# Mutating a nanobody against a DUF721 domain-containing protein

The target, a DUF721 domain-containing protein: MTEDPNVTRLKKSTTLGDALRELVRNLGMEGKLEEQQAVERWPRVVGERVAAHARAVFFDGGKLFVECDSATWSQELHYMKPDILNRLDRSFGRPLVRDIIFTNTRR

The starting nanobody binder, numbered sequentially along its chain: QLQLVESGGGLVQAGGSMRLSCAASRNSLFMYTGWHRQAPGKQRELVAKIYASKIDYADSVKGRFTISRDNTKNTVYLQMNSLKVEDTAVYYCAAREVLSPDLYWGQGTQVTVSS

Here is the predicted structure of the unmutated complex.
């Protein structure tokens, strides 16, 4: 018994690869990845002590939503918002997070 | 514990320039960072501060000194230009983290301006 020496190959276009990357971006999978990255990056940017009292909960429309343990935490972190946004910009290499919304955790 | 280490001091001629650095032992959100100085026989005085994001200077150094911050290096700088003999002092870095009662001080670095 002999194997057939002919091999048929399917060619993939580099144009198809480019189209797939653009499709992934346009379907909003980029937005889900950005949400995950923004929420995950928060503790590294603000530090463990702050993250223990202020948790990033979701990211939508350029806004990062952060729940704080108390009004005192949300108030002082509000004053630090320019510093925190700068740290987030450097962490992402671009201005992904345009604003941070601080709220208090439900009782 | 948070530690602050100053560097960059030394001897400089009047009219010269010098940059001080203050490195923090951890990356933290600082509500306050500042430079203070104490000349022989005088009380410690504020030179420059960053409170939240607002920068303020003592009148005696306005236009000559610039405070800045590099969060990637956990370091605060004091650029001192057009130095005068009156600027001779030990310079101290001070900082307070957000929602902390503690104000931390460095050990100080000597700046001597000769005529």
């Amino acid at each position: 018994m002999t194997e057939d020496p002919n091999v048929t190959r399917l060619k993939k276009s580099t144009t198809l690869g480019d189209a797939l990357r653009e499709l992934v971006r346009n379907l909003g999978m980029e937005g889900k990845l950005e949400e995950q990255q923004a929420v995950e990056r928060w503790p590294r940017v603000v530090g463990e002590r702050v993250a223990a009292h202020a948790r990033a909960v979701f990211f939508d429309g350029g806004k990062l939503f952060v729940e704080c343990d108390s009004a005192t935490w949300s108030q002082e972190l509000h004053y630090m918002k320019p510093d925190i946004l700068n740290r987030l910009d450097r962490s992402f290499g671009r201005p992904l997070v345009r604003d941070i919304i601080f709220t208090n955790t439900r009782r | 514990q948070l530690q602050l280490v100053e560097s960059g001091g030394g001897l400089v001629q009047a009219g010269g320039s010098m940059r001080l650095s203050c490195a923090a032992s951890r990356n933290s959100l600082f509500m306050y960072t500042g430079w203070h100085r104490q000349a022989p026989g005088k009380q410690r005085e504020l030179v420059a501060k960053i409170y939240a994001s607002k920068i303020d200077y003592a009148d005696s150094v306005k236009g000559r000194f610039t405070i800045s911050r590099d969060n990637t290096k956990n370091t605060v700088y004091l650029q001192m230009n057009s130095l005068k003999v009156e600027d001779t002092a030990v310079y101290y870095c001070a900082a307070r983290e957000v929602l902390s009662p503690d104000l931390y001080w460095g050990q100080g670095t000597q700046v001597t301006v000769s005529s």

All structures and binding outcomes described here were computed, not measured.

## Step 1: M to L at position 31, V to L at position 98

In the binder's CDR1 loop, M31 rested against target E76, Y79 and M80. In CDR3, V98 touched target M80 and made a backbone hydrogen bond to target R49.

The mutant complex was predicted to be looser than that of the starting design, which remained the reference. No reliable pose emerged to explain why.

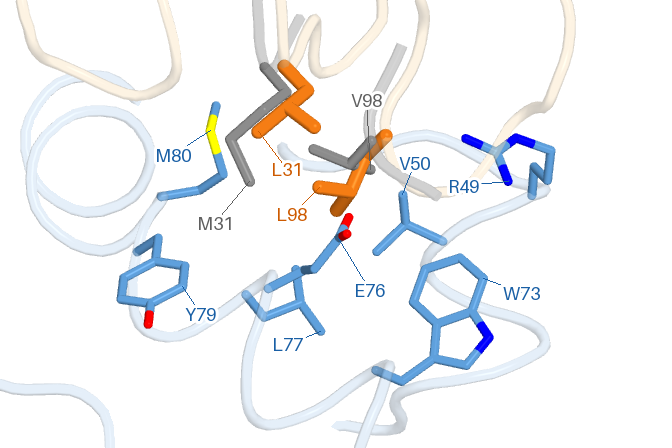
Leucines at binder positions 31 and 98 (orange, old side chains gray) near target R49, E76, Y79 and M80 (blue). These views use one predicted model apiece and draw its polar contacts as dashes; the text follows the consensus of the predictions, so the two can differ.

## Step 2: E to D at position 97, L to R at position 99

In CDR3, E97 grazed target R49, while L99 lay against target T72, W73 and E76, with a backbone hydrogen bond to the last.

The prediction classed this mutant as strongly affinity-reducing. Its pose was uncertain, but a long, charged arginine may have fitted poorly beside target W73.

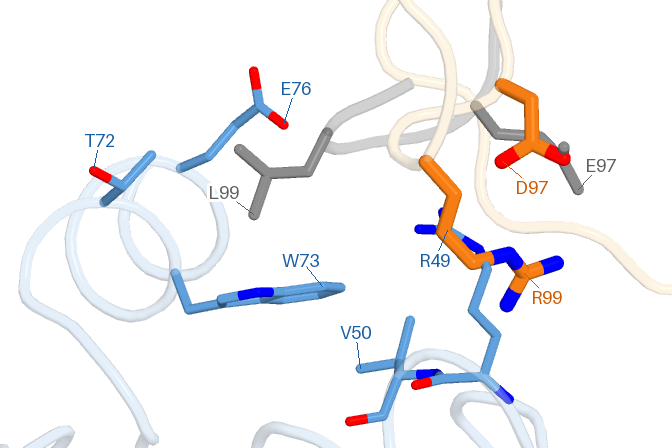
Binder D97 and R99, overlaid on the earlier pose, near target R49, T72, W73 and E76.

## Step 3: S to M at position 28, V to G at position 98

S28 in CDR1 made a backbone hydrogen bond to target R87, and binder V98 contacted target R49 and M80.

Predicted binding deteriorated versus the reference. The mutant could not be placed reliably, though removing valine's side chain plausibly cost hydrophobic contact.

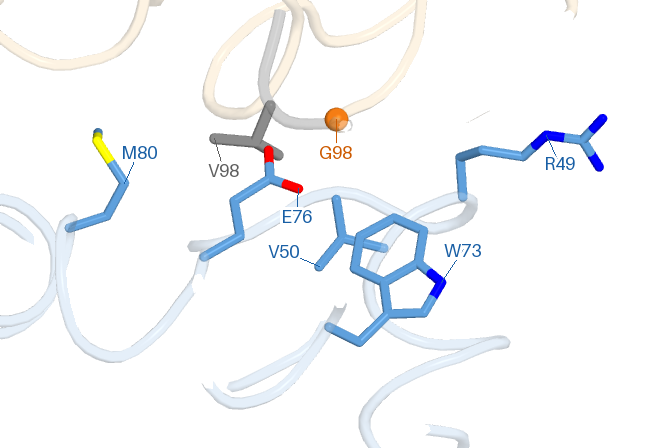
V to G at binder position 98, near target R49, W73 and M80.

## Step 4: T to Q at position 33, S to T at position 53

T33 in CDR1 had no consistent target contact, while S53 in CDR2 sat against target P82.

The pair was predicted to stabilize the complex and became the reference. Binder Q33 still made no steady contact, T53 stayed on target P82, and binder L99 gained a backbone hydrogen bond to target R49. Threonine's extra methyl may suit the nonpolar proline ring, but neither mutation was tested alone.

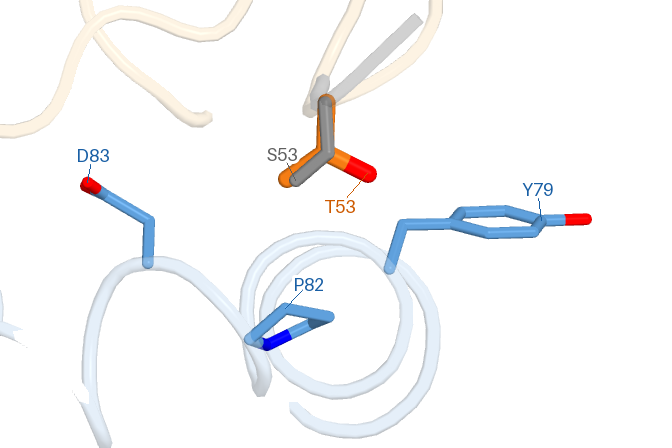
S to T at binder position 53, near target Y79, P82 and D83.

## Step 5: S to W at position 28, S to R at position 100

Binder S28 had its backbone hydrogen bond to target R87, and S100 in CDR3 only brushed target R49.

This variant was predicted to be a stronger binder and was carried forward. Binder W28 kept the backbone bond. R100 lay against target R49 despite their like charges, and binder E97 gained a salt bridge to that same arginine, perhaps offsetting the repulsion. The two mutations' contributions could not be separated here.

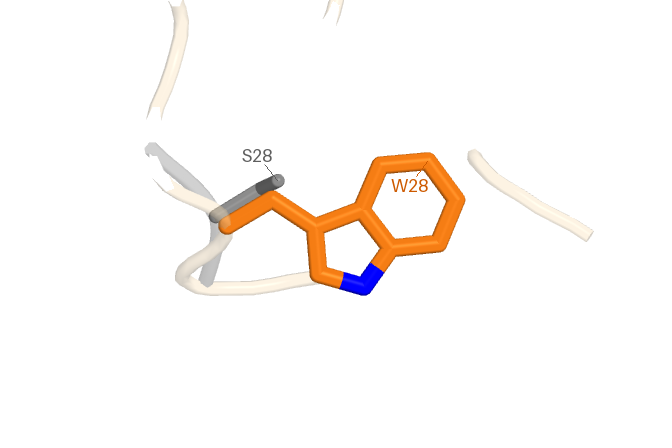
S to W at binder position 28, with no target residue near enough to draw.

## Step 6: L to G at position 99

Binder L99 touched target T72, W73 and E76, with backbone hydrogen bonds to target R49 and E76.

The complex bearing glycine was predicted to be tighter, making it the new reference. G99 retained only the backbone bond to target E76, so the contacts did not explain the gain. Glycine may have relieved crowding or let the loop bend more comfortably.

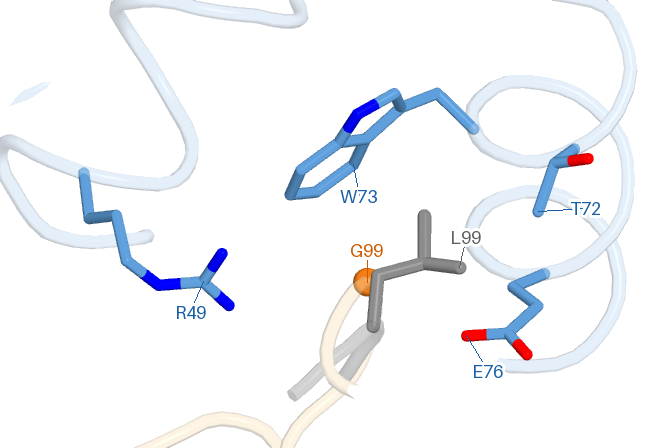
L to G at binder position 99, near target R49, T72, W73 and E76.

## Step 7: L to Y at position 29, R to Q at position 96

L29 in CDR1 nestled against target V46, I84 and R87. R96 in CDR3 formed a salt bridge with target E76.

The computed classification was strongly affinity-reducing, with no dependable pose. Tyrosine may have been too large for that mostly hydrophobic patch, and neutral glutamine cannot form a salt bridge. Either could account for the loss.

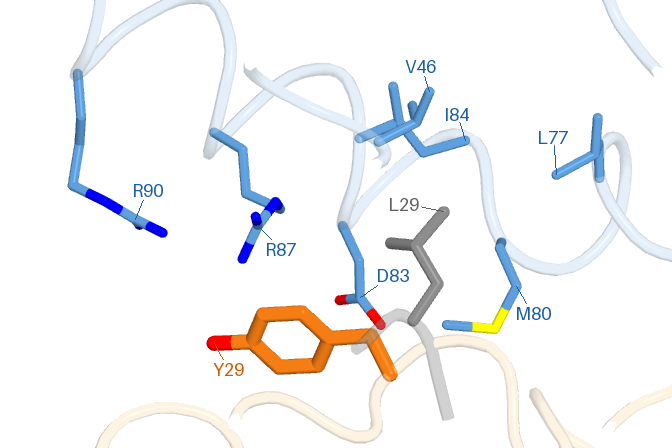
L to Y at binder position 29, near target V46, M80, I84 and R87.

## Step 8: T to Y at position 53

Binder T53 rested on target P82.

With tyrosine there, modelled binding deteriorated versus the reference. Y53 still touched the proline but added no contact, suggesting that the site had little use for a bulky ring.

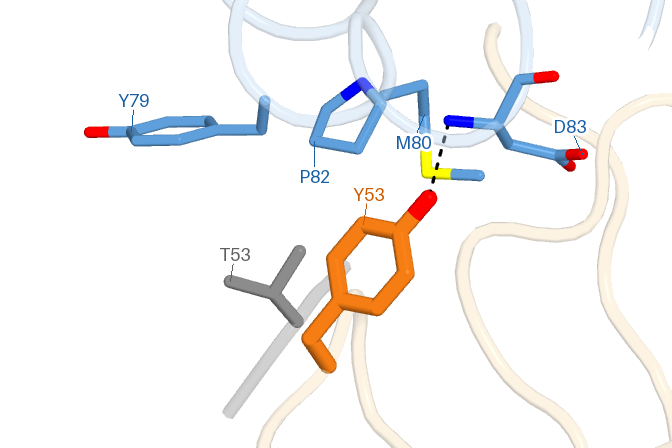
T to Y at binder position 53, near target Y79, M80, P82 and D83.

## Step 9: F to Y at position 30, R to N at position 96

F30 in CDR1 skimmed target M80, and binder R96 paired with target E76.

The mutations were predicted to destabilize the complex greatly. Binder Y30 remained marginal, N96 had no steady contact, and M31 lost its hold on target Y79. The missing salt bridge was the likeliest cause, consistent with step 7, although both steps carried a second mutation.

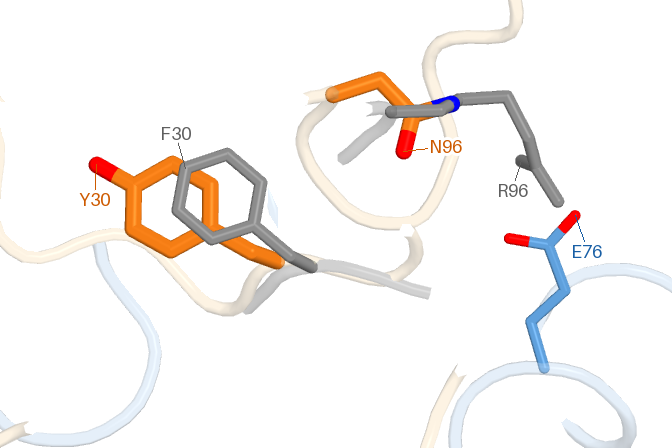
Binder mutations to Y30 and N96, shown with target E76.

## Step 10: W to S at position 28

Binder W28, introduced in step 5, contacted target R87 through a backbone hydrogen bond.

The reverted variant was a stronger predicted binder and became the reference. S28 kept that bond, which needed no large side chain. Binder L29 gained contact with target V50, and framework residues R69 and N71 gained, respectively, a salt bridge to target D83 and a hydrogen bond to target R87. Binder E97 lost its salt bridge. In hindsight, R100 had probably driven the gain in step 5, with tryptophan a passenger.

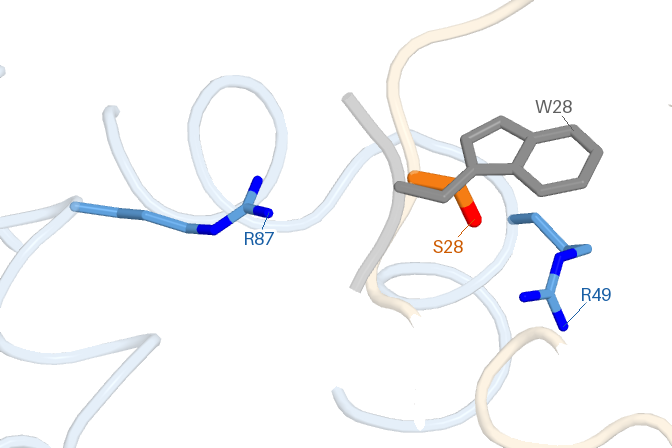
W to S at binder position 28, near target R49 and R87.

## Step 11: T to W at position 53, R to T at position 100

Binder T53 touched target P82, and binder R100 leaned on target R49.

The resulting complex was expected to be far looser than the reference. W53 kept the proline contact and added a hydrogen bond to the backbone of target Y79, while binder T100 made no steady contact. Bulk at 53, lost contact at 100, or both apparently outweighed the new bond.

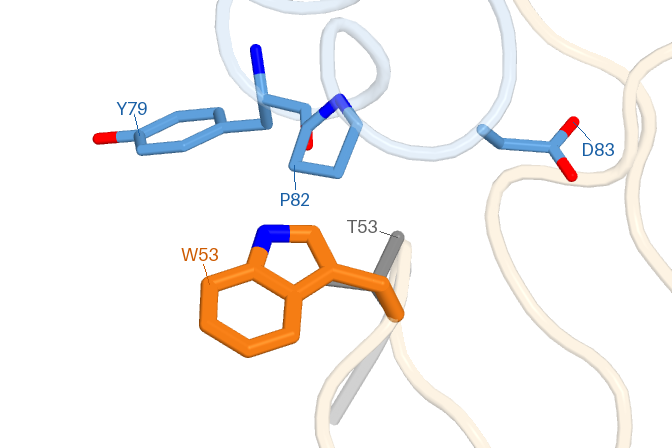
T to W at binder position 53, near target Y79, P82 and D83.

## Step 12: T to K at position 53

This mutation changed only binder T53, the partner of target P82.

It was computed to be strongly affinity-reducing. K53 left the proline and merely grazed target Y79, while binder L29 lost target V50 and binder N71 lost target R87. A long, charged side chain seemed to fit badly enough to shift other parts of the interface.

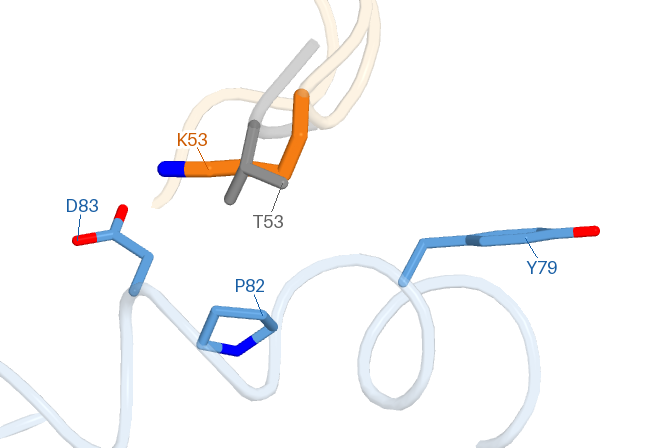
T to K at binder position 53, near target Y79, P82 and D83.

## Step 13: T to S at position 53, V to L at position 98

Binder T53 sat on target P82. Binder V98 now lay against target W73 and L77, keeping its backbone bond to target R49.

Predicted binding fell sharply. Binder S53 lost the proline contact, while L98 additionally reached target V50, E76 and M80. Binder N27 and N71 lost hydrogen bonds to target R87 and D83, respectively, so the binder may have shifted to accommodate the pair.

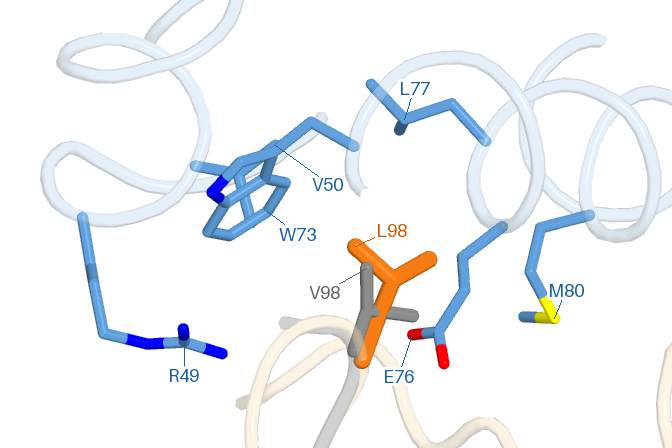
V to L at binder position 98, near target V50, W73, L77 and M80.

## Step 14: M to F at position 31, V to L at position 98

Binder M31 touched target E76, Y79 and M80, while binder V98 met target R49, W73 and L77.

This pair destabilized the modelled complex. F31 kept methionine's partners, and L98 again spread onto target V50, E76 and M80. The larger side chains may have crowded an already filled surface.

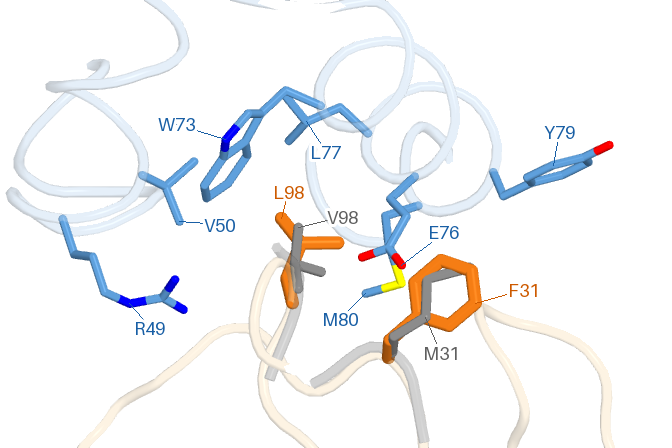
Binder mutations to F31 and L98, near target W73, E76, Y79 and M80.

## Step 15: V to L at position 98

Binder V98, seated on target W73 and L77, was now changed alone.

The variant was predicted to be a weaker binder than the reference. L98 kept valine's contacts and added target E76 and M80, but binder L29 lost target V50. Together with the glycine in step 3, this suggested a site sized for valine, where touching more residues did not mean fitting better.

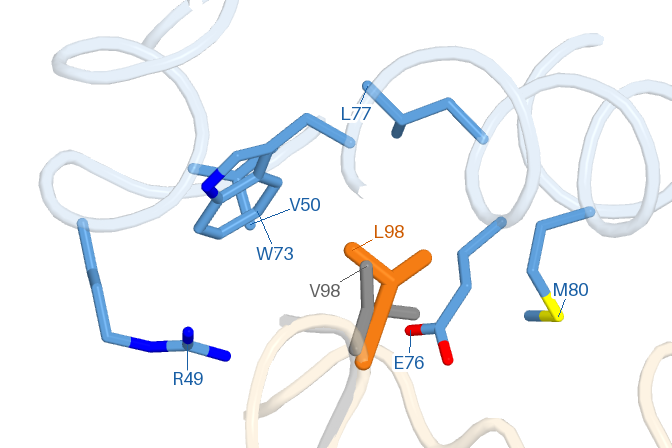
V to L at binder position 98, near target R49, W73, E76, L77 and M80.

## Step 16: E to A at position 97, R to K at position 100

Binder E97 lightly touched target R49, and binder R100 lay against it.

The complex bearing both mutations was predicted to be looser. A97 and K100 made the same contacts as their predecessors, leaving the loss unexplained. Removing a negative charge near two positive side chains may have contributed.

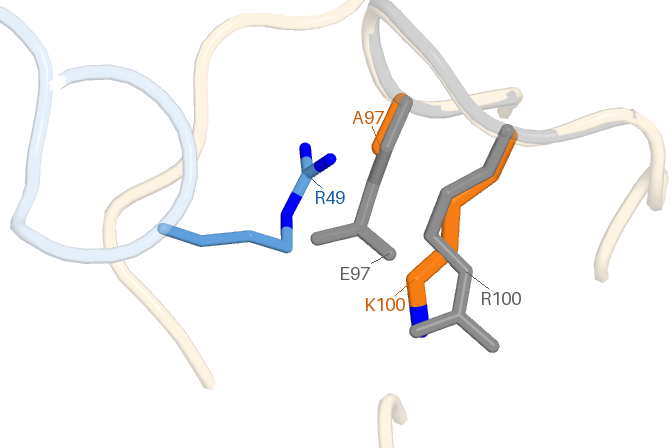
Binder mutations to A97 and K100, near target R49.

## Step 17: N to R at position 27, G to P at position 99

N27 in CDR1 hydrogen-bonded to target R87, and binder G99 made a backbone bond to target E76.

The predicted class was strongly affinity-reducing. Both bonds disappeared: R27 only skimmed target R44, V45 and R87, while binder P99 pressed against target T72, W73 and E76. The new arginine may have met charge repulsion, and proline, rigid and lacking a backbone NH, may have distorted CDR3. New bonds from binder S28 and E97 to target R49 did not compensate.

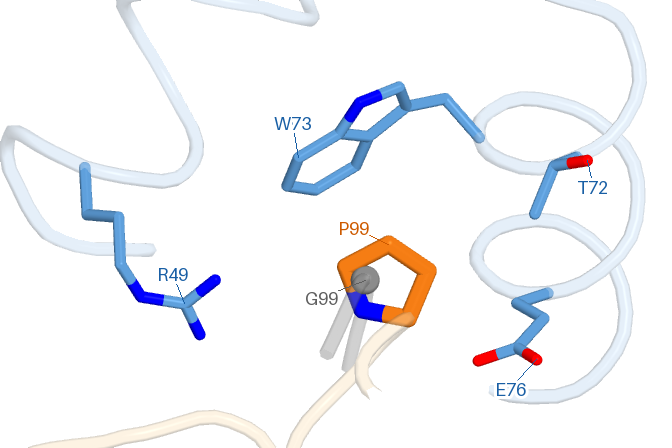
G to P at binder position 99, near target R49, T72, W73 and E76.

## Step 18: A to G at position 52, T to S at position 53

In CDR2, A52 touched target Y79 and its neighbor T53 touched target P82.

Predicted binding held about steady, and the reference was retained. Binder G52 only brushed target Y79 and M80, while binder S53 kept the proline contact. Binder L29 and V98 both gained contact with target M80, possibly balancing the loss.

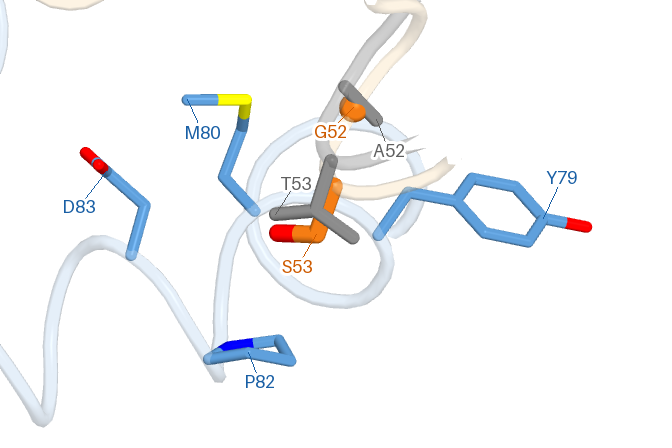
Binder mutations to G52 and S53, near target Y79, M80, P82 and D83.

## The final design and what the predictions favor

The best design was the reference from step 10: QLQLVESGGGLVQAGGSMRLSCAASRNSLFMYQGWHRQAPGKQRELVAKIYATKIDYADSVKGRFTISRDNTKNTVYLQMNSLKVEDTAVYYCAAREVGRPDLYWGQGTQVTVSS

It carried T to Q at position 33, S to T at position 53, L to G at position 99 and S to R at position 100. Its predicted binding was far better than the starting design's, and its interface was modelled with confidence.

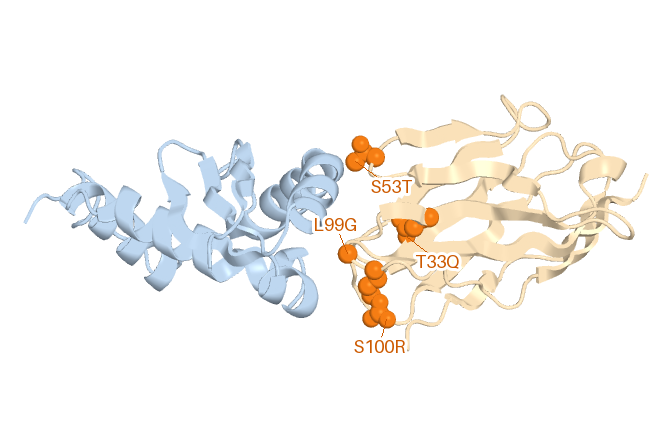
The final complex, with the target pale blue, the binder pale orange and the side chains that differ from the start as orange spheres.

Against this helical surface, the predictions favored moderately sized hydrophobic side chains: binder L29 on target V46, V50 and I84, binder M31 on target Y79 and M80, and binder V98 on target W73 and L77. Beside target P82, they favored a small residue at binder position 53, with threonine retained and serine tolerated in one pairing.

Polar contacts surrounded these. Target E76 took a salt bridge from binder R96 and a backbone bond from a flexible G99. Target R87 took hydrogen bonds from binder N27, S28 and N71, target D83 paired with binder R69 and N71, and target R49 lay against a long arginine at binder position 100.

Single mutations argued against tryptophan at binder position 28, tyrosine or lysine at 53, and leucine at 98 or 99. Paired mutations argued, less directly, against removing binder R96, enlarging L29, or placing arginine or proline at 99. Overall, the predictions favored a close fit and preserved polar bonds over added bulk.